Interviewer: The target is a DUF402 domain-containing protein from Actinomycetes: MRCYWDEDDIWFHFEVNAEGWVTRQIELQGPELTPIAAASLDEDDHRFGMTAELPVQEWEGHDPEQLTAEEFEQLWDMARRQIAARPA

The starting antibody Fv is: VH: EVQLVQSGAEVKKPGSSVKVSCKASGYTFTNYAIHWVRQAPGQGLEWIGEILPAFDKTNYNQKFKDRATLTVDKSTSTAYMELSSLRSEDTAVYYCARLIYSFPPSPAFDIWGQGTLVTVSS VL: DIQMTQSPSSVSASVGDRVTITCKASQGIYKYLAWYQQKPGKSPKLLIYAASKLASGVPSRFSDSGSGTDFTLTISSLQPEDFATYFCQQVWSRPLTFGGGTKVEIK

Here is the predicted structure of the unmutated complex.
């Protein structure tokens, strides 16, 4: 699923398991959709950000759009590559 | 009422261990991360680590990774922080805190335990 | 690790004054910042998080601004109950780190 946060011009993309937990999270910012995060729940690498730590059914004030698995994987691969290629 | 209630103050000798409990009530324990933070006398706040009770998943501040152990008991809605090989510089008030995280993503500690003073002296 | 530098370390002020506290991150953290109030002998209390959300029960005289590396907390008209120590916290990256604190004292 994906949600837009217009205050910082960020698109959030979430892979969510059957219990509502975010397992992967992508954040794209600005008109060029620049990746700023591509985090996995089971990873602790500060370059890629952090996943949400509250199941989505507990969230307030969001309006999700659905994504296909293929759409998510394409964004994930692109975001991981771009973030990993950045200077430290 | 949402509460985190911690165990009482402890006095320990250098080289020993301490285990602090943090009992949660008033909310679904498995839906929220519990974080541990300490504050030495007259000092700022230092993040020790976190545990997600749903998965028993831990993330530690590297400074504490070899000495800190975070656990939960889901049946009693209680989180535990154990710190081993205590030194005098570990003297601090230790806090547990619940993480709130909603959309837009903005983690913060909305509920804190009352704190547990751990004194390490010879 | 992201370091949070908070200033001033203390401020003396009178009831009704406007008080401004600053917090600077050693690298960009977007708006992933929280503010806490702590009174002596008490645990910290959440004031503001994410995009200027006031925590439940926090008066509207508290506000924040900033993004990236430079952030401010403002108390528009200081009240007697606002004399406390204030901390910022970055919540962008582990380890989660706090500013050194700002003590607001009665003049």
């Amino acid at each position: 699923m994906r949600c837009y946060w217009d205050e910082d011009d960020i698109w959030f993309h979430f892979e969510v398991n059957a219990e509502g937990w975010v397992t992967r999270q992508i954040e794209l910012q600005g008109p060029e959709l620049t990746p700023i995060a591509a985090a996995s729940l089971d990873e602790d690498d500060h370059r890629f950000g952090m996943t949400a730590e509250l199941p989505v059914q507990e969230w307030e004030g969001h309006d999700p759009e659905q994504l296909t698995a293929e759409e998510f994987e394409q964004l994930w691969d692109m975001a991981r590559r771009q973030i990993a290629a950045r200077p430290a | 009422e949402v509460q985190l209630v911690q165990s009482g103050a402890e006095v320990k000798k250098p080289g020993s261990s301490v285990k602090v409990s943090c009992k949660a009530s008033g909310y679904t324990f498995t839906n929220y991360a519990i974080h541990w933070v300490r504050q030495a006398p007259g000092q700022g706040l230092e993040w020790i680590g976190e545990i997600l009770p749903a998965f028993d998943k831990t993330n530690y501040n590297q400074k504490f990774k070899d000495r800190a152990t975070l656990t939960v008991d889901k049946s009693t809605s209680t989180a535990y922080m154990e710190l081993s090989s205590l030194r005098s510089e570990d003297t601090a008030v230790y806090y547990c805190a619940r993480l709130i995280y909603s959309f837009p993503p903005s983690p913060a500690f909305d509920i804190w335990g009352q704190g547990t003073l751990v004194t390490v002296s010879s | 690790d992201i370091q949070m530098t908070q200033s001033p370390s203390s401020v003396s002020a009178s009831v009704g004054d406007r008080v401004t506290i600053t917090c600077k991150a050693s690298q960009g953290i977007y708006k992933y910042l929280a503010w806490y109030q702590q009174k002596p002998g008490k645990s910290p209390k959440l004031l503001i998080y994410a995009a200027s959300k006031l925590a439940s029960g926090v008066p509207s005289r508290f506000s924040d601004s900033g993004s990236g590396t430079d952030f401010t907390l403002t108390i528009s008209s200081l009240q007697p109950e606002d004399f406390a120590t204030y901390f910022c916290q970055q919540v962008w990256s582990r380890p989660l780190t706090f500013g050194g604190g700002t003590k607001v004292e009665i003049k």

Where do they meet?

Designer: The site spans target strands and loops, with aromatic residues such as W5, F12, W21 and W59 and acidic ones such as D8, E27 and E53, plus E58 in a helix. Target residues have no prefix, while H: and L: mark the antibody's heavy and light chains, each numbered sequentially. All structures and binding effects here are computed, not measured.

Interviewer: Would one expect H:N31Y/H:P104A to bind less well than the start?

Designer: Yes, weaker binding is expected. In CDR-H1, tyrosine still lies against P55 and E58 but loses asparagine's hydrogen bond to E58. In CDR-H3, alanine keeps proline's contact with W5. The lost bond or a floppier loop could be responsible.

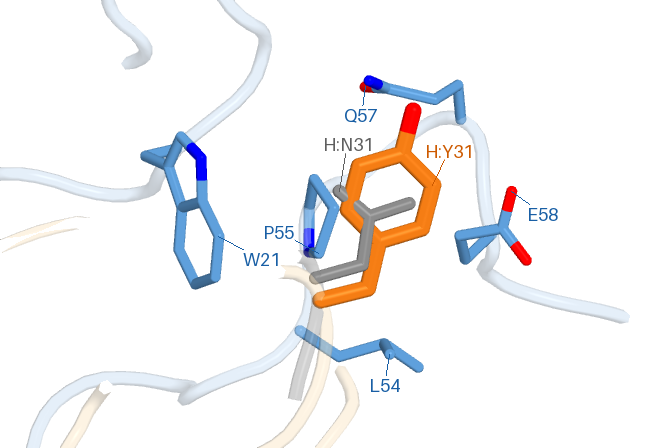
H:N31Y near P55 and E58, with the old side chain gray, the new one orange and target residues blue. These views use one predicted model apiece and draw its polar contacts as dashes; a bond that most other predictions lack is treated as absent in the text.

Interviewer: Tighter or looser binding after H:L52Y?

Designer: Looser, as modelled. This CDR-H2 leucine rests against E53. Tyrosine keeps that contact and adds a hydrogen bond, so its contacts don't explain the decline.

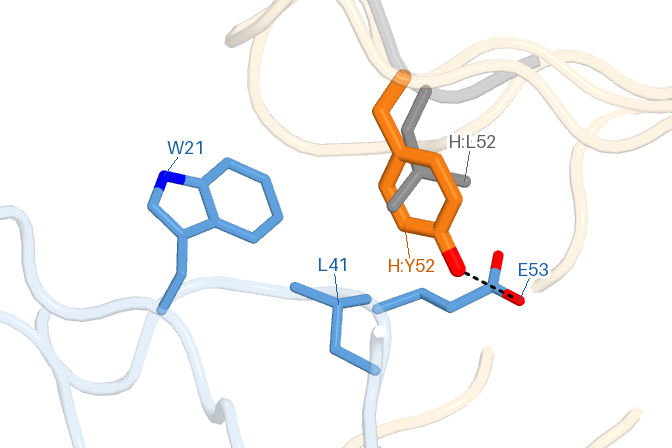
H:L52Y beside W21, L41 and E53.

Interviewer: What's the verdict on L:Y30D/L:S93L?

Designer: Unfavourable, with weaker predicted binding. Originally, L:Y30 in CDR-L1 meets I36 and L:S93 in CDR-L3 meets H46. Aspartate would seem a poor partner for nonpolar I36, but the mutant cannot be placed reliably on the target.

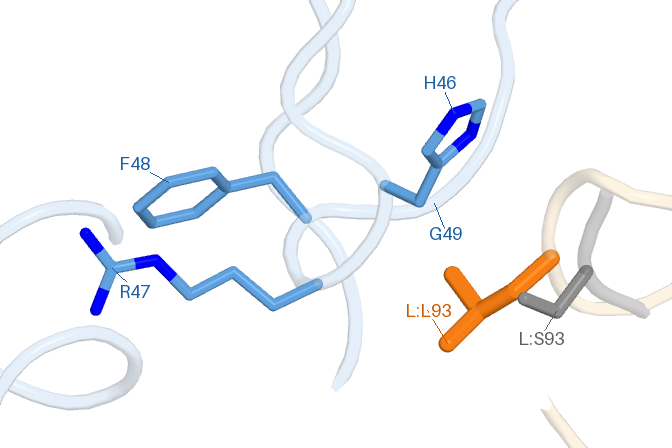
L:S93L with the target loop from H46 to G49.

Interviewer: Is complex formation favoured or disfavoured by H:F103L?

Designer: Neither; the prediction is about the same. This CDR-H3 phenylalanine nestles among C3, Y4, W5, F12, F14, W59 and H62. Leucine retains only W59, so the contacts don't explain the tolerance, though its hydrophobic bulk may suffice. Phenylalanine stays.

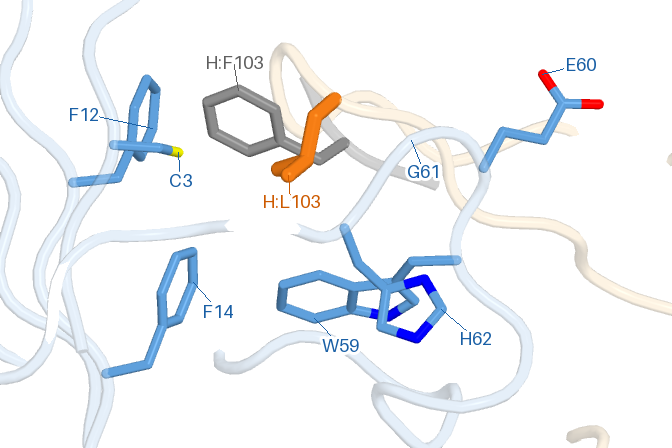
H:F103L with F12, F14, W59 and H62.

Interviewer: Is binding worse or better with H:L52H/H:P104W?

Designer: Far worse, by prediction. The original residues touch E53 and W5 respectively, and the mutant's position is too uncertain to read new contacts. Tryptophan might crowd CDR-H3, but I can't separate its effect from histidine's.

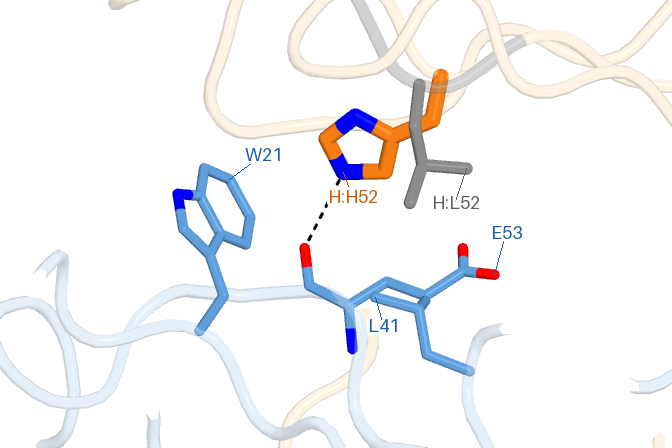
H:L52H near W21, L41 and E53.

Interviewer: Does H:L99F make this a better binder?

Designer: Yes, it's predicted to. This CDR-H3 position keeps its E53 contact and now reaches M50, whose flexible, sulfur-containing side chain plausibly suits an aromatic ring. H:Y101 also gains packing and a hydrogen bond at M50. This mutant becomes the working design, the baseline for comparison.

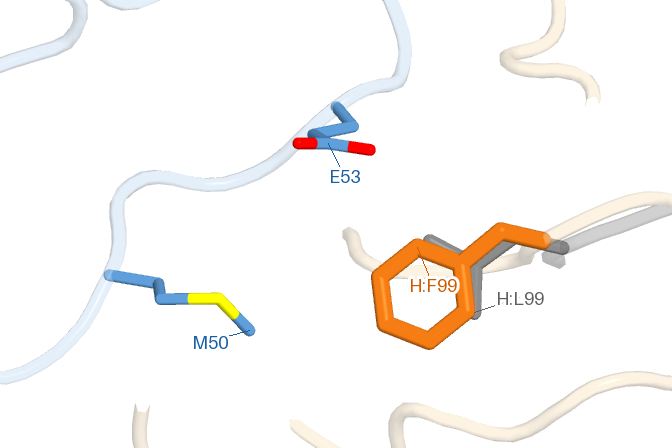
H:L99F beside M50 and E53.

Interviewer: Would one expect H:F103S to bind less well than the working design?

Designer: Yes, far weaker binding is expected. Serine touches only F14 and W59 in the aromatic pocket. Since leucine is tolerated in the starting design, I infer that the trouble is a small, polar side chain where nonpolar bulk is needed.

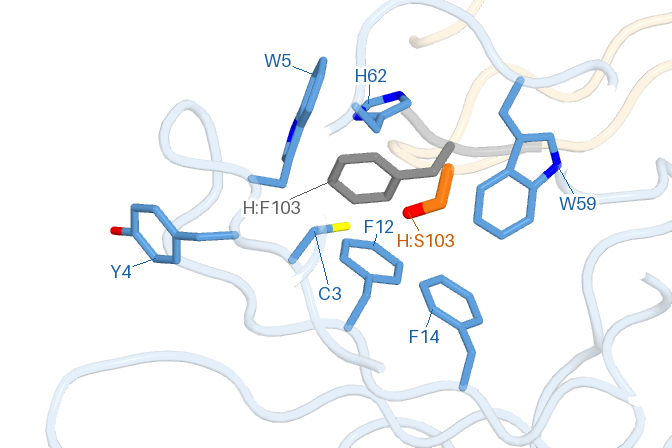
H:F103S among W5, F12, F14 and W59.

Interviewer: Tighter or looser after H:P105A?

Designer: Looser, in the prediction. This CDR-H3 proline sits against W5 and F12, whereas alanine finds no lasting contact. The salt bridge from L:K31 to D8 also goes. Proline probably supplies both packing surface and loop shape.

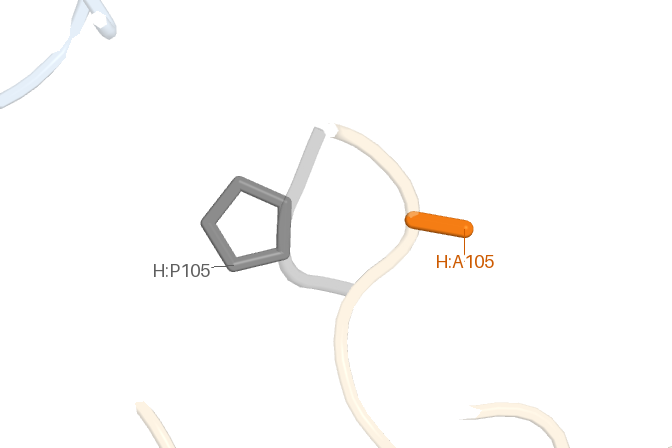
H:P105A, with the old binder laid onto the new pose.

Interviewer: What's the verdict on H:F55Y/L:K31Y?

Designer: Unfavourable: modelled binding weakens. H:Y55 in CDR-H2 stays against W21 and adds a hydrogen bond to N17. In CDR-L1, L:Y31 trades the D8 salt bridge for contact with I10 and a hydrogen bond to E27. Those gains may not repay the lost charge pair, though neither mutation is tested alone.

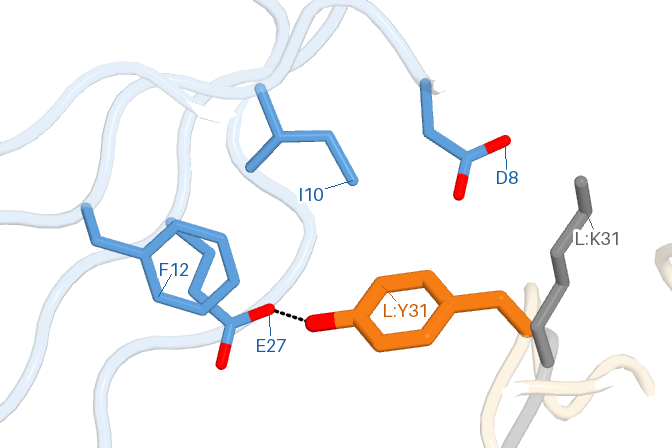
L:K31Y with D8, I10, F12 and E27.

Interviewer: Is complex formation favoured or disfavoured by H:T28N/L:P95G?

Designer: Favoured, as computed. Neither original residue holds a steady target contact. Afterwards, H:N28 in CDR-H1 just grazes E58, and L:G95 in CDR-L3 still has none. Elsewhere, H:Y101 swaps a hydrogen bond to the M50 backbone for one to E27, and L:R94 loses its D44 salt bridge. The contacts leave the gain unexplained. Both mutations join the working design.

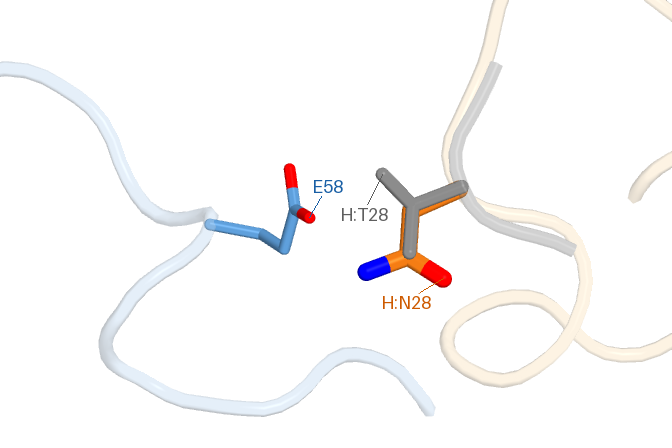
H:T28N near E58.

Interviewer: Is binding worse or better with H:K57N/H:S102F?

Designer: It's predicted to be worse. In CDR-H2, lysine leans on L41, while asparagine only brushes L41 and D42. In CDR-H3, phenylalanine meets L54 and W59 just as serine does. Losing lysine's reach and its charge near an acidic loop may be the cost.

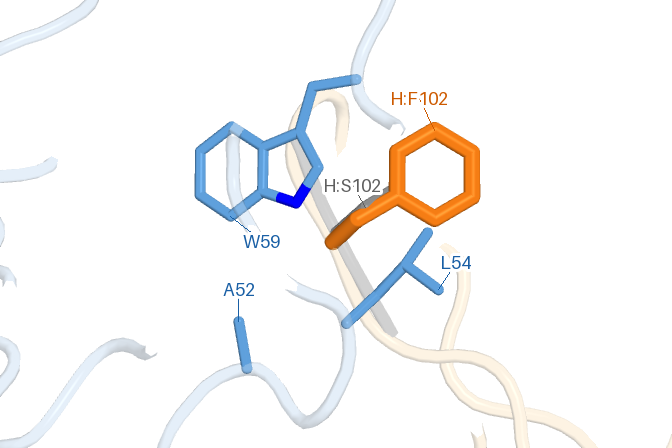
H:S102F beside A52, L54 and W59.

Interviewer: Does H:Y101T/L:W92I make a better binder?

Designer: No, a far worse one is predicted. H:Y101 hydrogen-bonds to Q25 and E27, lies along M50 to A52, and pairs its backbone with E53 and L54; threonine merely skims the target. L:W92 in CDR-L3 covers A37, F48 and G49 and bonds to the H46 and M50 backbones; isoleucine touches only H46. Both aromatics look like anchors, though their shares are unknown.

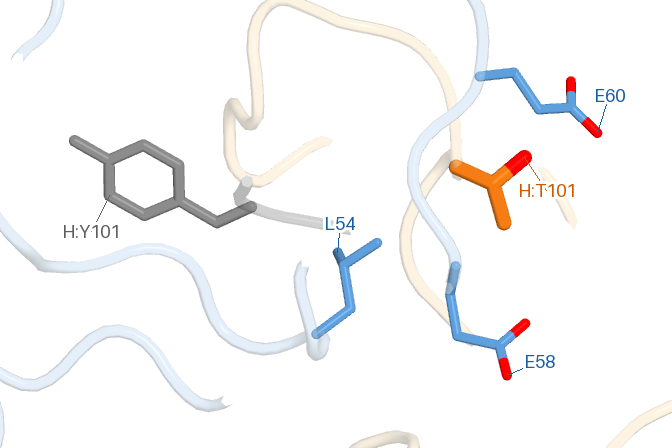
H:Y101T near L54, E58 and E60, with the old binder laid onto the new pose.

Interviewer: Is H:F103K/L:Q27A expected to bind less well than the working design?

Designer: Yes, much weaker binding is predicted. Lysine keeps C3 and W59 and bonds to the E60 backbone, but gives up the rest of the pocket. In CDR-L1, alanine loses glutamine's hydrogen bond to the H46 backbone. A charge probably suits the aromatic pocket poorly, although both changes may contribute.

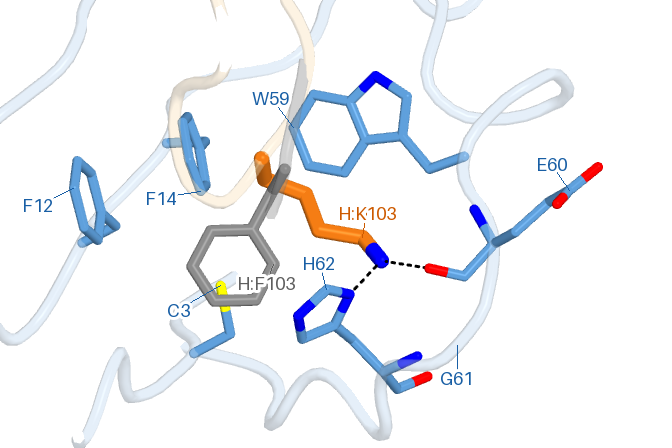
H:F103K with C3, F14, W59 and E60.

Interviewer: Tighter or looser after H:T30Y/L:S93L?

Designer: Looser, as modelled. H:Y30 in CDR-H1 hardly reaches W21, like the threonine it replaces. L:L93 extends its contacts from H46 to R47 and G49, but L:Q27 and L:W92 lose their hydrogen bonds to the H46 backbone. Leucine may disturb that loop. Both mutants carrying it fare worse, but neither isolates it.

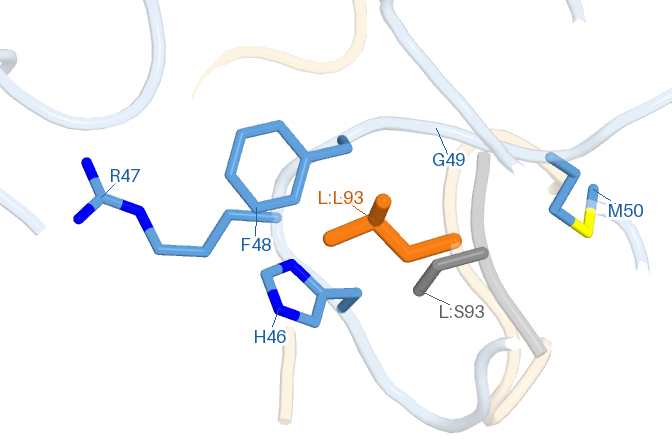
L:S93L alongside target residues H46 to M50.

Interviewer: What's the verdict on H:Y101F/H:S102D?

Designer: Very unfavourable, with far weaker predicted binding. Phenylalanine preserves tyrosine's packing and backbone pairing but, lacking the hydroxyl, loses the bonds to Q25 and E27. Aspartate keeps serine's contacts, putting a charge against nonpolar L54 and W59. Either could be costly.

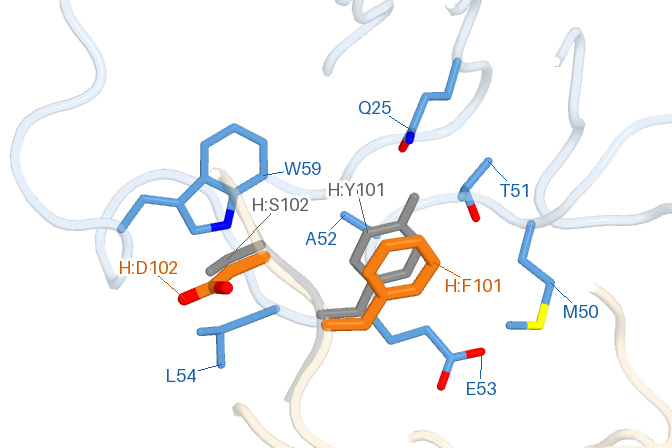
H:Y101F/H:S102D with Q25, M50, L54 and W59.

Interviewer: Is complex formation favoured or disfavoured by H:F55I/H:P107A?

Designer: Favoured, in the prediction. Isoleucine keeps phenylalanine's contact with W21, and neither proline nor alanine at H:107 in CDR-H3 steadily touches the target. H:H35 gains a hydrogen bond to E53, while H:Y101 loses its backbone bond with L54. The interface may settle differently, but neither mutation can take sole credit. Both are kept.

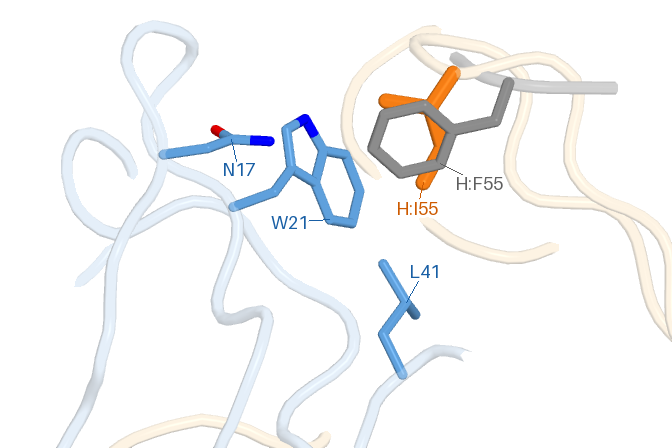
H:F55I near N17, W21 and L41.

Interviewer: Which design comes out best overall?

Designer: The one carrying H:T28N/H:F55I/H:L99F/H:P107A/L:P95G. It is predicted to bind far better than the start, with a confidently modelled interface in which H:N28 now hydrogen-bonds to E58. Its sequence is: VH: EVQLVQSGAEVKKPGSSVKVSCKASGYNFTNYAIHWVRQAPGQGLEWIGEILPAIDKTNYNQKFKDRATLTVDKSTSTAYMELSSLRSEDTAVYYCARFIYSFPPSAAFDIWGQGTLVTVSS VL: DIQMTQSPSSVSASVGDRVTITCKASQGIYKYLAWYQQKPGKSPKLLIYAASKLASGVPSRFSDSGSGTDFTLTISSLQPEDFATYFCQQVWSRGLTFGGGTKVEIK

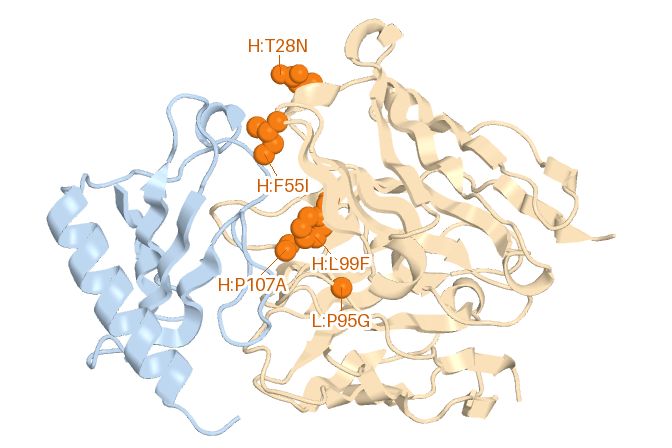
The whole final complex, with the target pale blue, the binder pale orange and side chains that differ from the start as orange spheres.

Interviewer: So what does this target want from a binder?

Designer: The predictions favour a largely hydrophobic CDR-H3. Single mutations support phenylalanine at H:99 against M50, nonpolar bulk at H:103 in the aromatic pocket, and proline at H:105 against W5 and F12. In CDR-H2, they favour leucine over tyrosine at H:52.

Paired mutations point, less certainly, to tyrosine at H:101 for Q25 and E27, tryptophan at L:92 along the H46 loop, lysines at L:31 and H:57, and asparagine at H:31 for E58. The predictions argue against small polar or charged residues at H:103, and suggest caution with bulk at L:93 and with bulk or negative charge at H:102. They give little reason to trade existing hydrogen bonds or salt bridges for extra contacts.